Biochemist: How does the starting design, a 73-residue minibinder, sit on its target, a polymerase beta nucleotidyltransferase domain-containing protein from Synergistales?

Target: MLSDTSLTFIRSVAEEYGAARVWLFGSCLTGPEGEAKDIDLAVEGLSSKDYHAFWDRLLWADELGGKPVDVIRVEDNGFLVPIILDEGAEIYADREPQKIALHRV

Starting binder: QALAHAYRLFRRLLKRLIKAAKARGDHALERAIWDTLKNERAARRKFEEFMRDRGLSPKQAIPEIRRLIRQVQ

Predicted starting complex, target first:
């Protein structure tokens, strides 16, 4: 799991760039924060240009422990997208970002 | 599914190569790999080339990519 500090930072950047939704997946989802080697995210609601800027803002960030960050853009429809949406945890949503993460149906 | 799993590991390998290139000051390589990762079609093409050049199926690629990740660290 990512720390609360790291999650807060990712959410703040998502809000700043106007993302609609962000998911976390991979080892950061299931393991201790200190054990995670990479941060794997998916983002929805950004243009291609804003998606690259969003990724650049997170990459090697001190707030994320200087870890490599992978960001998959949902709209690009890569074959990883269905897997991420099925297995990942939604950590941000524009409508009610914190409540959506806590109120799973 | 072996194909998706191998591709996720391949993307991880590229990120580790970026970190290694950055640490040694190889900014041209760092940029080139980032340009590949930021373009889903290019990243997928490089992954397919990786498997083809080594004669690997997706199942065979998984342990090979894991080995390479350990070597980069």
């Amino acid at each position: 799991m990512l720390s609360d500090t790291s999650l807060t930072f990712i959410r703040s950047v998502a809000e700043e760039y106007g993302a609609a939704r962000v998911w976390l997946f991979g080892s950061c989802l299931t393991g201790p924060e200190g054990e995670a080697k990479d941060i794997d995210l998916a983002v929805e609601g950004l243009s291609s240009k804003d998606y690259h800027a969003f990724w650049d803002r997170l990459l090697w960030a001190d707030e994320l422990g200087g870890k490599p960050v992978d960001v998959i853009r949902v709209e690009d429809n890569g074959f990883l997208v269905p897997i991420i949406l099925d297995e990942g945890a939604e950590i941000y949503a524009d409508r009610e970002p914190q409540k959506i993460a806590l109120h799973r149906v | 599914q072996a194909l998706a799993h191998a591709y996720r590991l391949f993307r991880r390998l590229l990120k580790r190569l970026i970190k290694a290139a950055k640490a040694r000051g190889d900014h041209a390589l760092e940029r080139a790999i980032w340009d590949t990762l930021k373009n889903e079609r290019a990243a997928r093409r490089k992954f397919e080339e990786f498997m083809r050049d080594r004669g690997l199926s997706p199942k065979q690629a998984i342990p090979e990519i894991r080995r390479l990740i350990r070597q980069v660290q």

Structural biologist: It has no reliably placed position on the target. All structures and binding outcomes here are computed, with no affinity measurements behind them.

Biochemist: Is mutating the binder with H5L/R8L predicted to strengthen binding?

Structural biologist: Yes, predicted binding is far stronger, making this the best design so far. The binder now settles into place, with L5 of helix 1 against target L29 and T30, and L8 against target F25, L29 and D40. Leucines plausibly suit this partly hydrophobic patch better than histidine and arginine, though neither mutation can be credited alone.

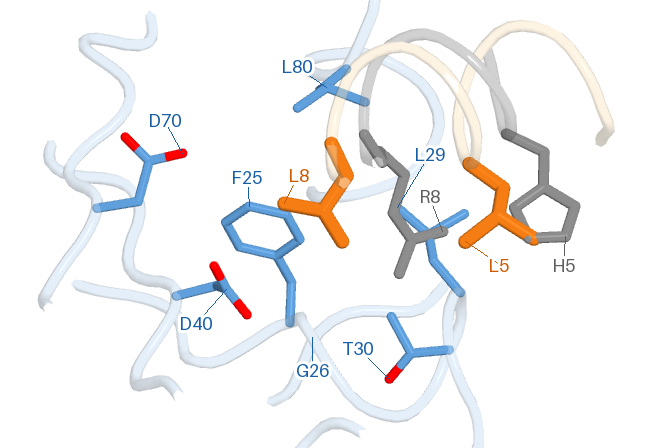
Binder H5L/R8L near target F25, L29, T30 and D40, with old side chains gray, new ones orange and target residues blue. Throughout, dashed lines are the polar contacts of just the one model drawn; the text counts only contacts that most of the models share.

Biochemist: Building on that, is the predicted effect of R12Q/L37F positive, negative or null?

Structural biologist: Strongly negative, so both are dropped. Binder R12 forms a salt bridge with target D40, lies against D38 and hydrogen-bonds to the G34 backbone. The shorter, neutral glutamine only grazes those aspartates. On helix 2, F37 keeps leucine's contact with target W55 and adds D70. Losing the arginine seems costly, but F37 may contribute.

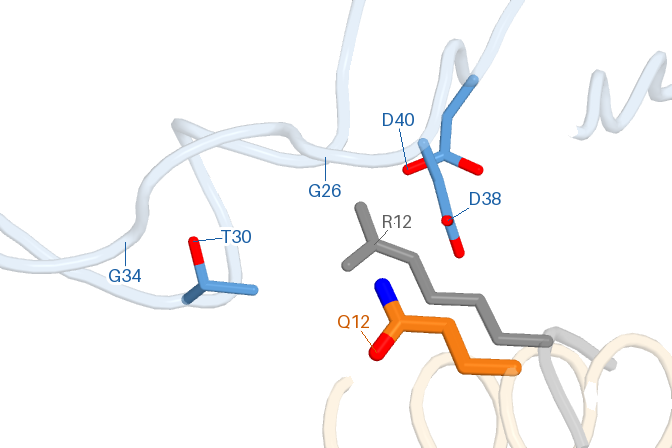
Binder R12Q near target G34, D38 and D40.

Biochemist: Rank R12N alone against the best design so far.

Structural biologist: The design with arginine is predicted to bind more strongly and stays. Asparagine hydrogen-bonds to target D38 but loses the links to D40 and G34, and the binder shifts. This acidic spot appears to favor a long, positive side chain.

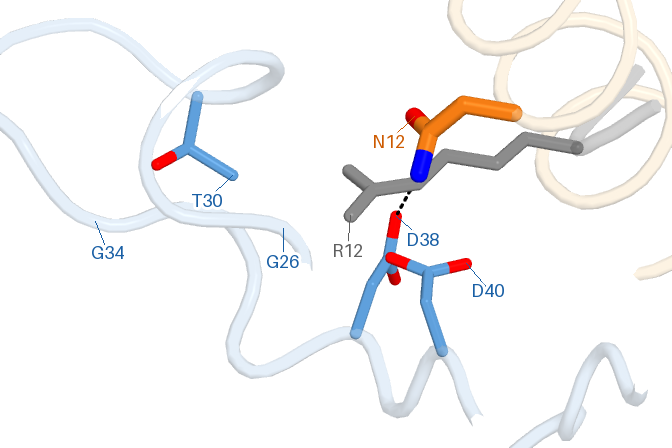
Binder R12N beside target G34, D38 and D40.

Biochemist: Does K19H improve modelled binding?

Structural biologist: No, modelled binding declines, so K19 stays. Both side chains rest against target W60 from helix 1, and the contacts don't explain the difference.

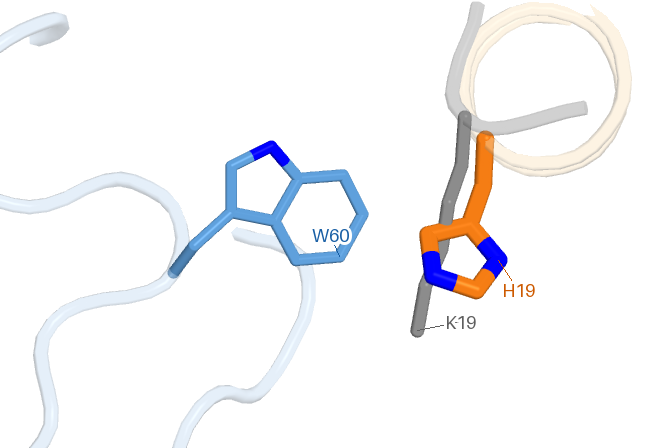
Binder K19H beside target W60.

Biochemist: Describe the change in predicted affinity with K22R.

Structural biologist: It holds steady. Binder K22, further along helix 1, has no persistent partner, while arginine reaches target W60. That contact brings no evident benefit, and lysine stays.

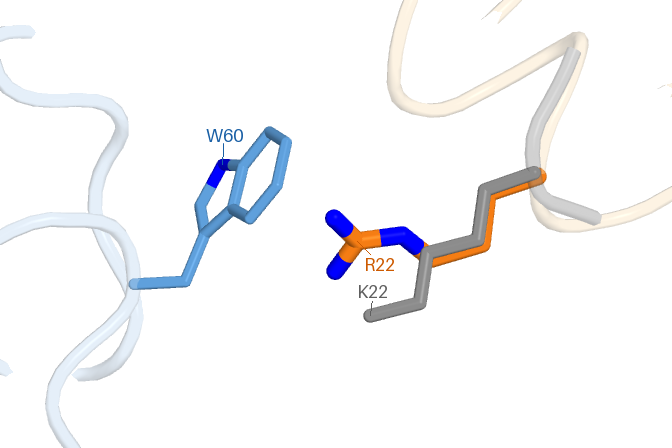
Binder K22R beside target W60.

Biochemist: Summarise the consequence of K15Y/E40Y.

Structural biologist: Reduced predicted binding, so neither is kept. Binder K15 lies along target P68, V69 and D70 and forms a salt bridge with D38. Tyrosine trades that bridge for hydrogen bonds to target W55 and the V69 and D70 backbone. On helix 3, Y40 keeps target D76 but loses G78. The binder also shifts, and its R12 lets go of target G34, so the new hydrogen bonds may come at the expense of fit elsewhere.

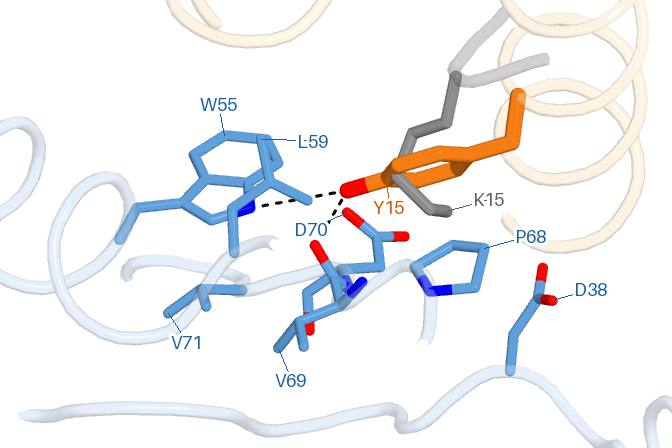
Binder K15Y among target D38, W55, P68, V69 and D70.

Biochemist: Is L5A/R44L expected to strengthen binding?

Structural biologist: No, it is expected to weaken it, and is set aside. Binder L5 sits against target L29 and T30, whereas alanine merely brushes L29 and I83. On helix 3, L44 meets target F79 as arginine does. The binder shifts, perhaps because alanine is too small to anchor helix 1, though the two effects aren't separated.

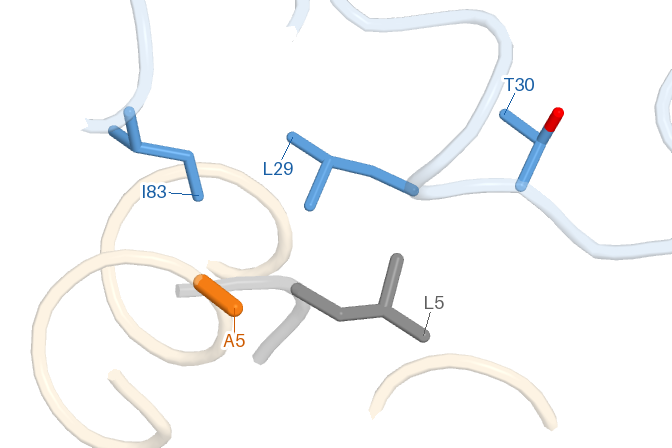
Binder L5A near target L29, T30 and I83.

Biochemist: Is the computed effect of L3Y/K15Y positive, negative or null?

Structural biologist: Negative by a large margin, so neither carries forward. Binder position 3 touches target F79 either way. Y15 replaces the salt bridge to target D38 with a hydrogen bond and spreads onto W55 and L59, while binder W34 loses target L59. Both variants containing Y15 fare poorly, suggesting the ring is too bulky, but each includes another mutation.

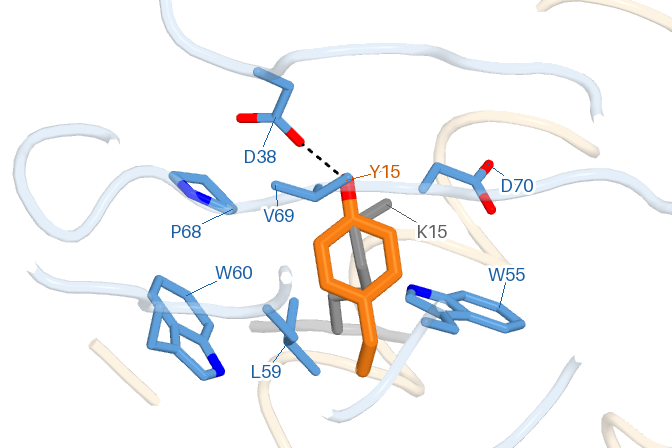
Binder K15Y among target D38, W55, L59 and P68.

Biochemist: How does R44E rank against the best design so far?

Structural biologist: The variant is predicted to bind more strongly and takes its place. Arginine simply leans on target F79, while glutamate contacts G78 and F79 and hydrogen-bonds to the F79 backbone. A carboxylate can accept a hydrogen bond from a backbone amide, which may be why it suits this loop. Binder K15 also gains a salt bridge with target D70.

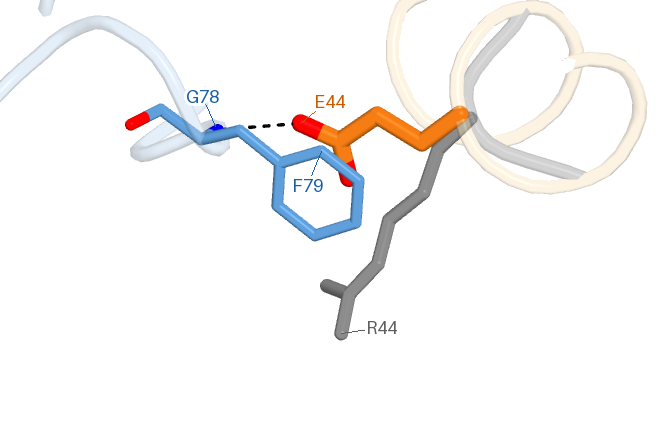
Binder R44E beside target G78 and F79.

Biochemist: With E44 in place, does Q1H/K19L improve predicted binding?

Structural biologist: No, it is on a par, and isn't adopted. At the binder's tip, glutamine skims target L29, I83 and E87, whereas histidine rests on the first two and hydrogen-bonds to E87. Binder L19 still meets target W60. Contacts from a potentially mobile terminus may be worth little, or the mutations may offset each other.

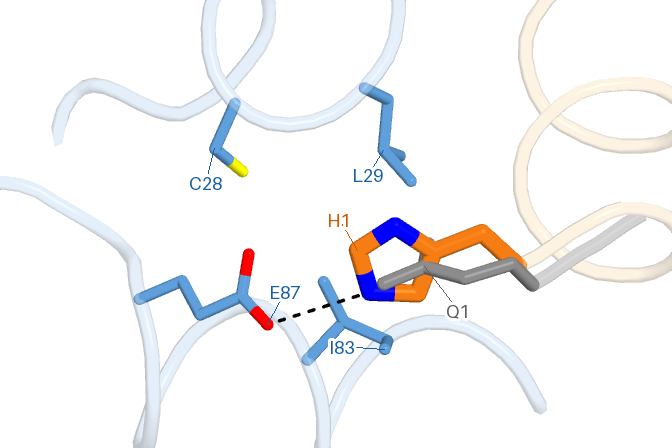
Binder Q1H near target L29, I83 and E87.

Biochemist: What happens to predicted affinity with K15V/K38T?

Structural biologist: It rises, and this becomes the best design so far. Binder V15 gives up salt bridges to target D38 and D70 but still fits against P68, V69 and D70. On helix 2, T38 loses a salt bridge to target D56 and a backbone hydrogen bond to H52, yet stays against H52 and W55 and adds Y51. Binder R11 gains a hydrogen bond to the target's V71 backbone. Compact side chains may fit here without the cost of partly burying a lysine, though each mutation's share is unknown.

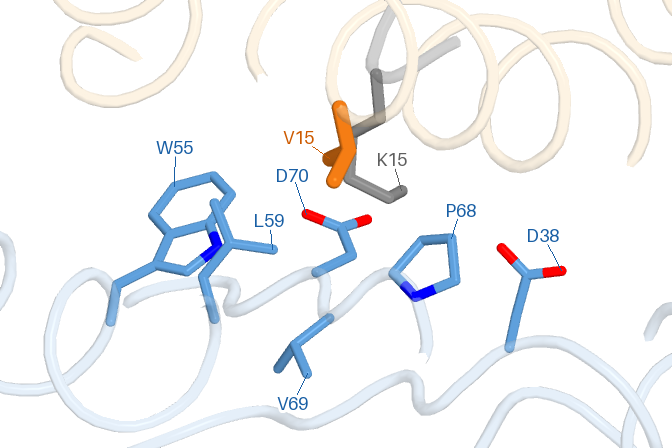
Binder K15V among target D38, P68, V69 and D70.

Biochemist: Sum up what R66M does on that background.

Structural biologist: Predicted binding is unaltered, and R66 stays. This helix 4 arginine hardly reaches target E33, and methionine makes no lasting contact, so the position looks peripheral.

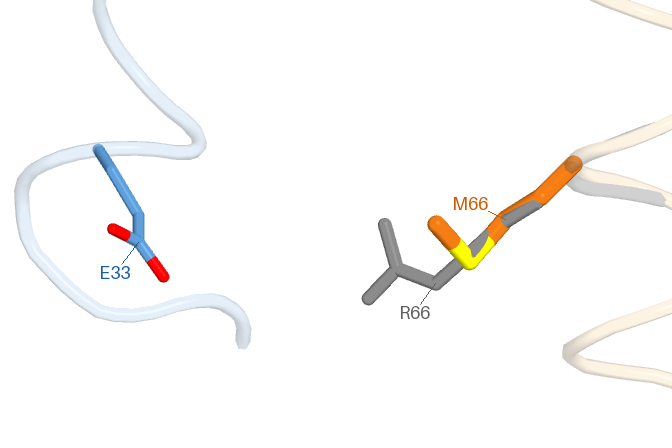
Binder R66M near target E33.

Biochemist: Is L3F predicted to tighten binding?

Structural biologist: No, it is probably neutral, so L3 stays. Leucine has no consistent target contact in this design, while phenylalanine meets target F79. Pairing those rings apparently adds little.

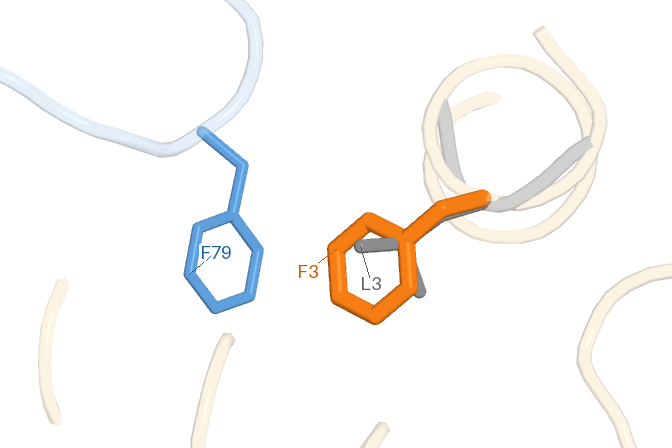
Binder L3F beside target F79.

Biochemist: Is the modelled effect of A4I/W34F positive, negative or null?

Structural biologist: Essentially null, and neither is retained. Binder A4 only grazes the target, whereas isoleucine sits against target L29 and F79. On helix 2, F34 keeps tryptophan's contacts with target H52, W55 and D56 but loses L59. A small gain and loss could cancel, or both mutations could be neutral.

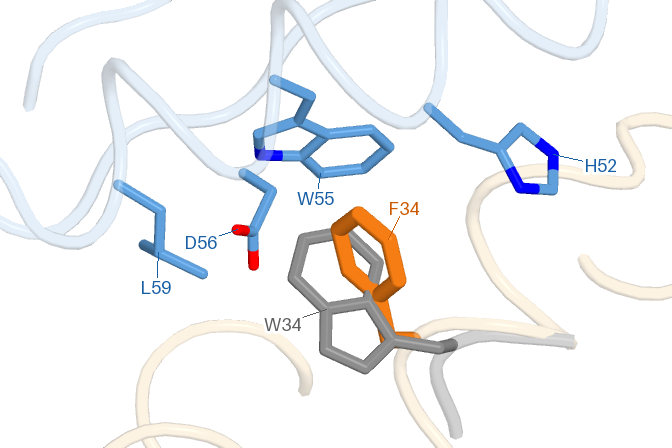
Binder W34F near target H52, W55, D56 and L59.

Biochemist: Rank R11H/R16Y against the best design so far.

Structural biologist: The existing design is predicted to bind far more strongly, and keeps both arginines. Binder R11 forms a salt bridge with target D70 and bonds to the V71 backbone. Histidine hydrogen-bonds to D70 and touches target W55, but preserves neither of those links. Binder Y16 keeps target P68 and adds W60, while losing arginine's salt bridge to D38. Removing two positive charges facing aspartates probably explains the drop, though the blame can't be divided.

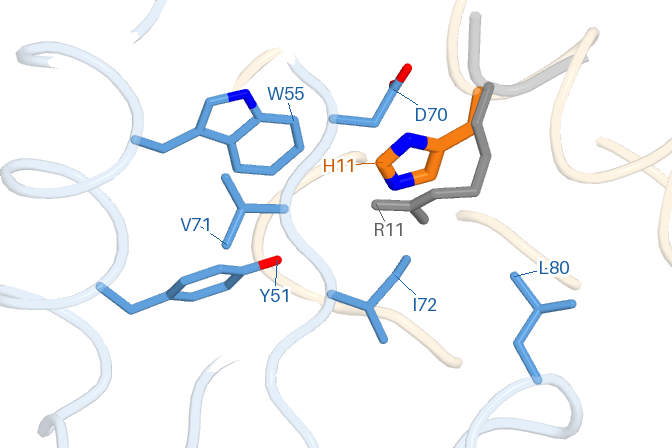
Binder R11H among target W55, D70, V71 and I72.

Biochemist: Does the K22R/W34F variant improve computed binding?

Structural biologist: No, it comes out about level and isn't kept. In this design binder K22 already touches target W60, as arginine does. Binder F34 again loses target L59 while holding H52, W55 and D56, suggesting that a smaller aromatic ring is tolerated.

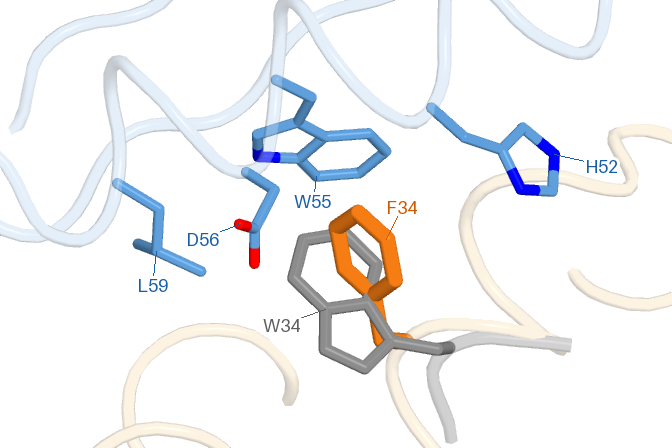
Binder W34F beside target H52, W55, D56 and L59.

Biochemist: How does predicted affinity change with K22R alone on this background?

Structural biologist: It holds steady, so K22 remains. Either side chain lies against target W60, and an added contact between binder F47 and target F79 makes no evident difference. This also suggests that W34F is close to neutral in the preceding pair.

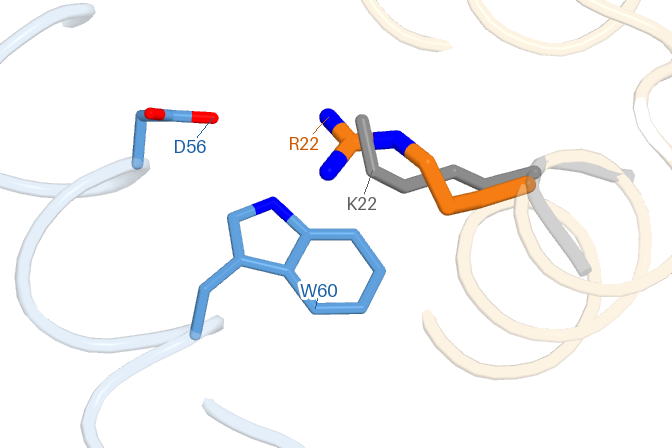
Binder K22R near target D56 and W60.

Biochemist: Which design is best overall?

Structural biologist: The one carrying H5L/R8L/K15V/K38T/R44E. It has a confidently modelled interface and is predicted to bind far better than the start.

Final binder: QALALAYLLFRRLLVRLIKAAKARGDHALERAIWDTLTNERAAERKFEEFMRDRGLSPKQAIPEIRRLIRQVQ

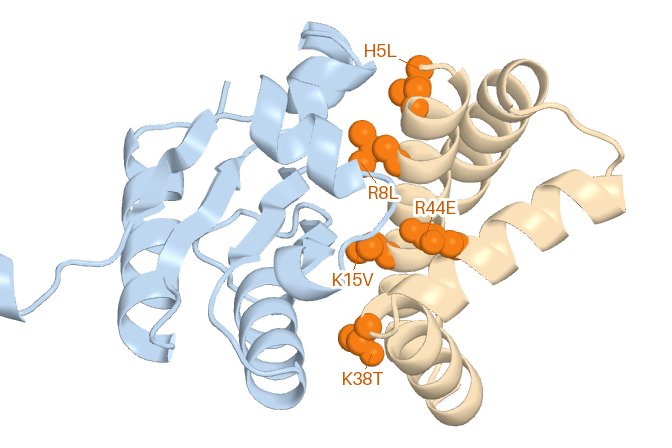
The whole final complex, with the target pale blue, the binder pale orange and side chains that differ from the start as orange spheres.

Biochemist: What does this target want from a binder?

Structural biologist: The predictions favor a first helix that combines hydrophobic and positive side chains. Leucines at binder positions 5 and 8 cover the patch around target F25 and L29, while arginines at 11, 12 and 16 pair with the target's acidic D70, D40 and D38. At binder position 19, beside target W60, lysine does better than histidine.

They also favor compact valine at binder position 15 together with threonine at 38, facing target P68 to D70 and the aromatic Y51, H52 and W55, respectively. Either tryptophan or phenylalanine serves at binder position 34, and glutamate at 44 suits the backbone of the target's F79 loop.

They argue against replacing those three arginines with neutral residues and, less certainly because the mutations come paired, against alanine at binder position 5 or tyrosine at 15. Extra contacts from binder positions 1, 3, 4 and 22 bring no clear predicted gain.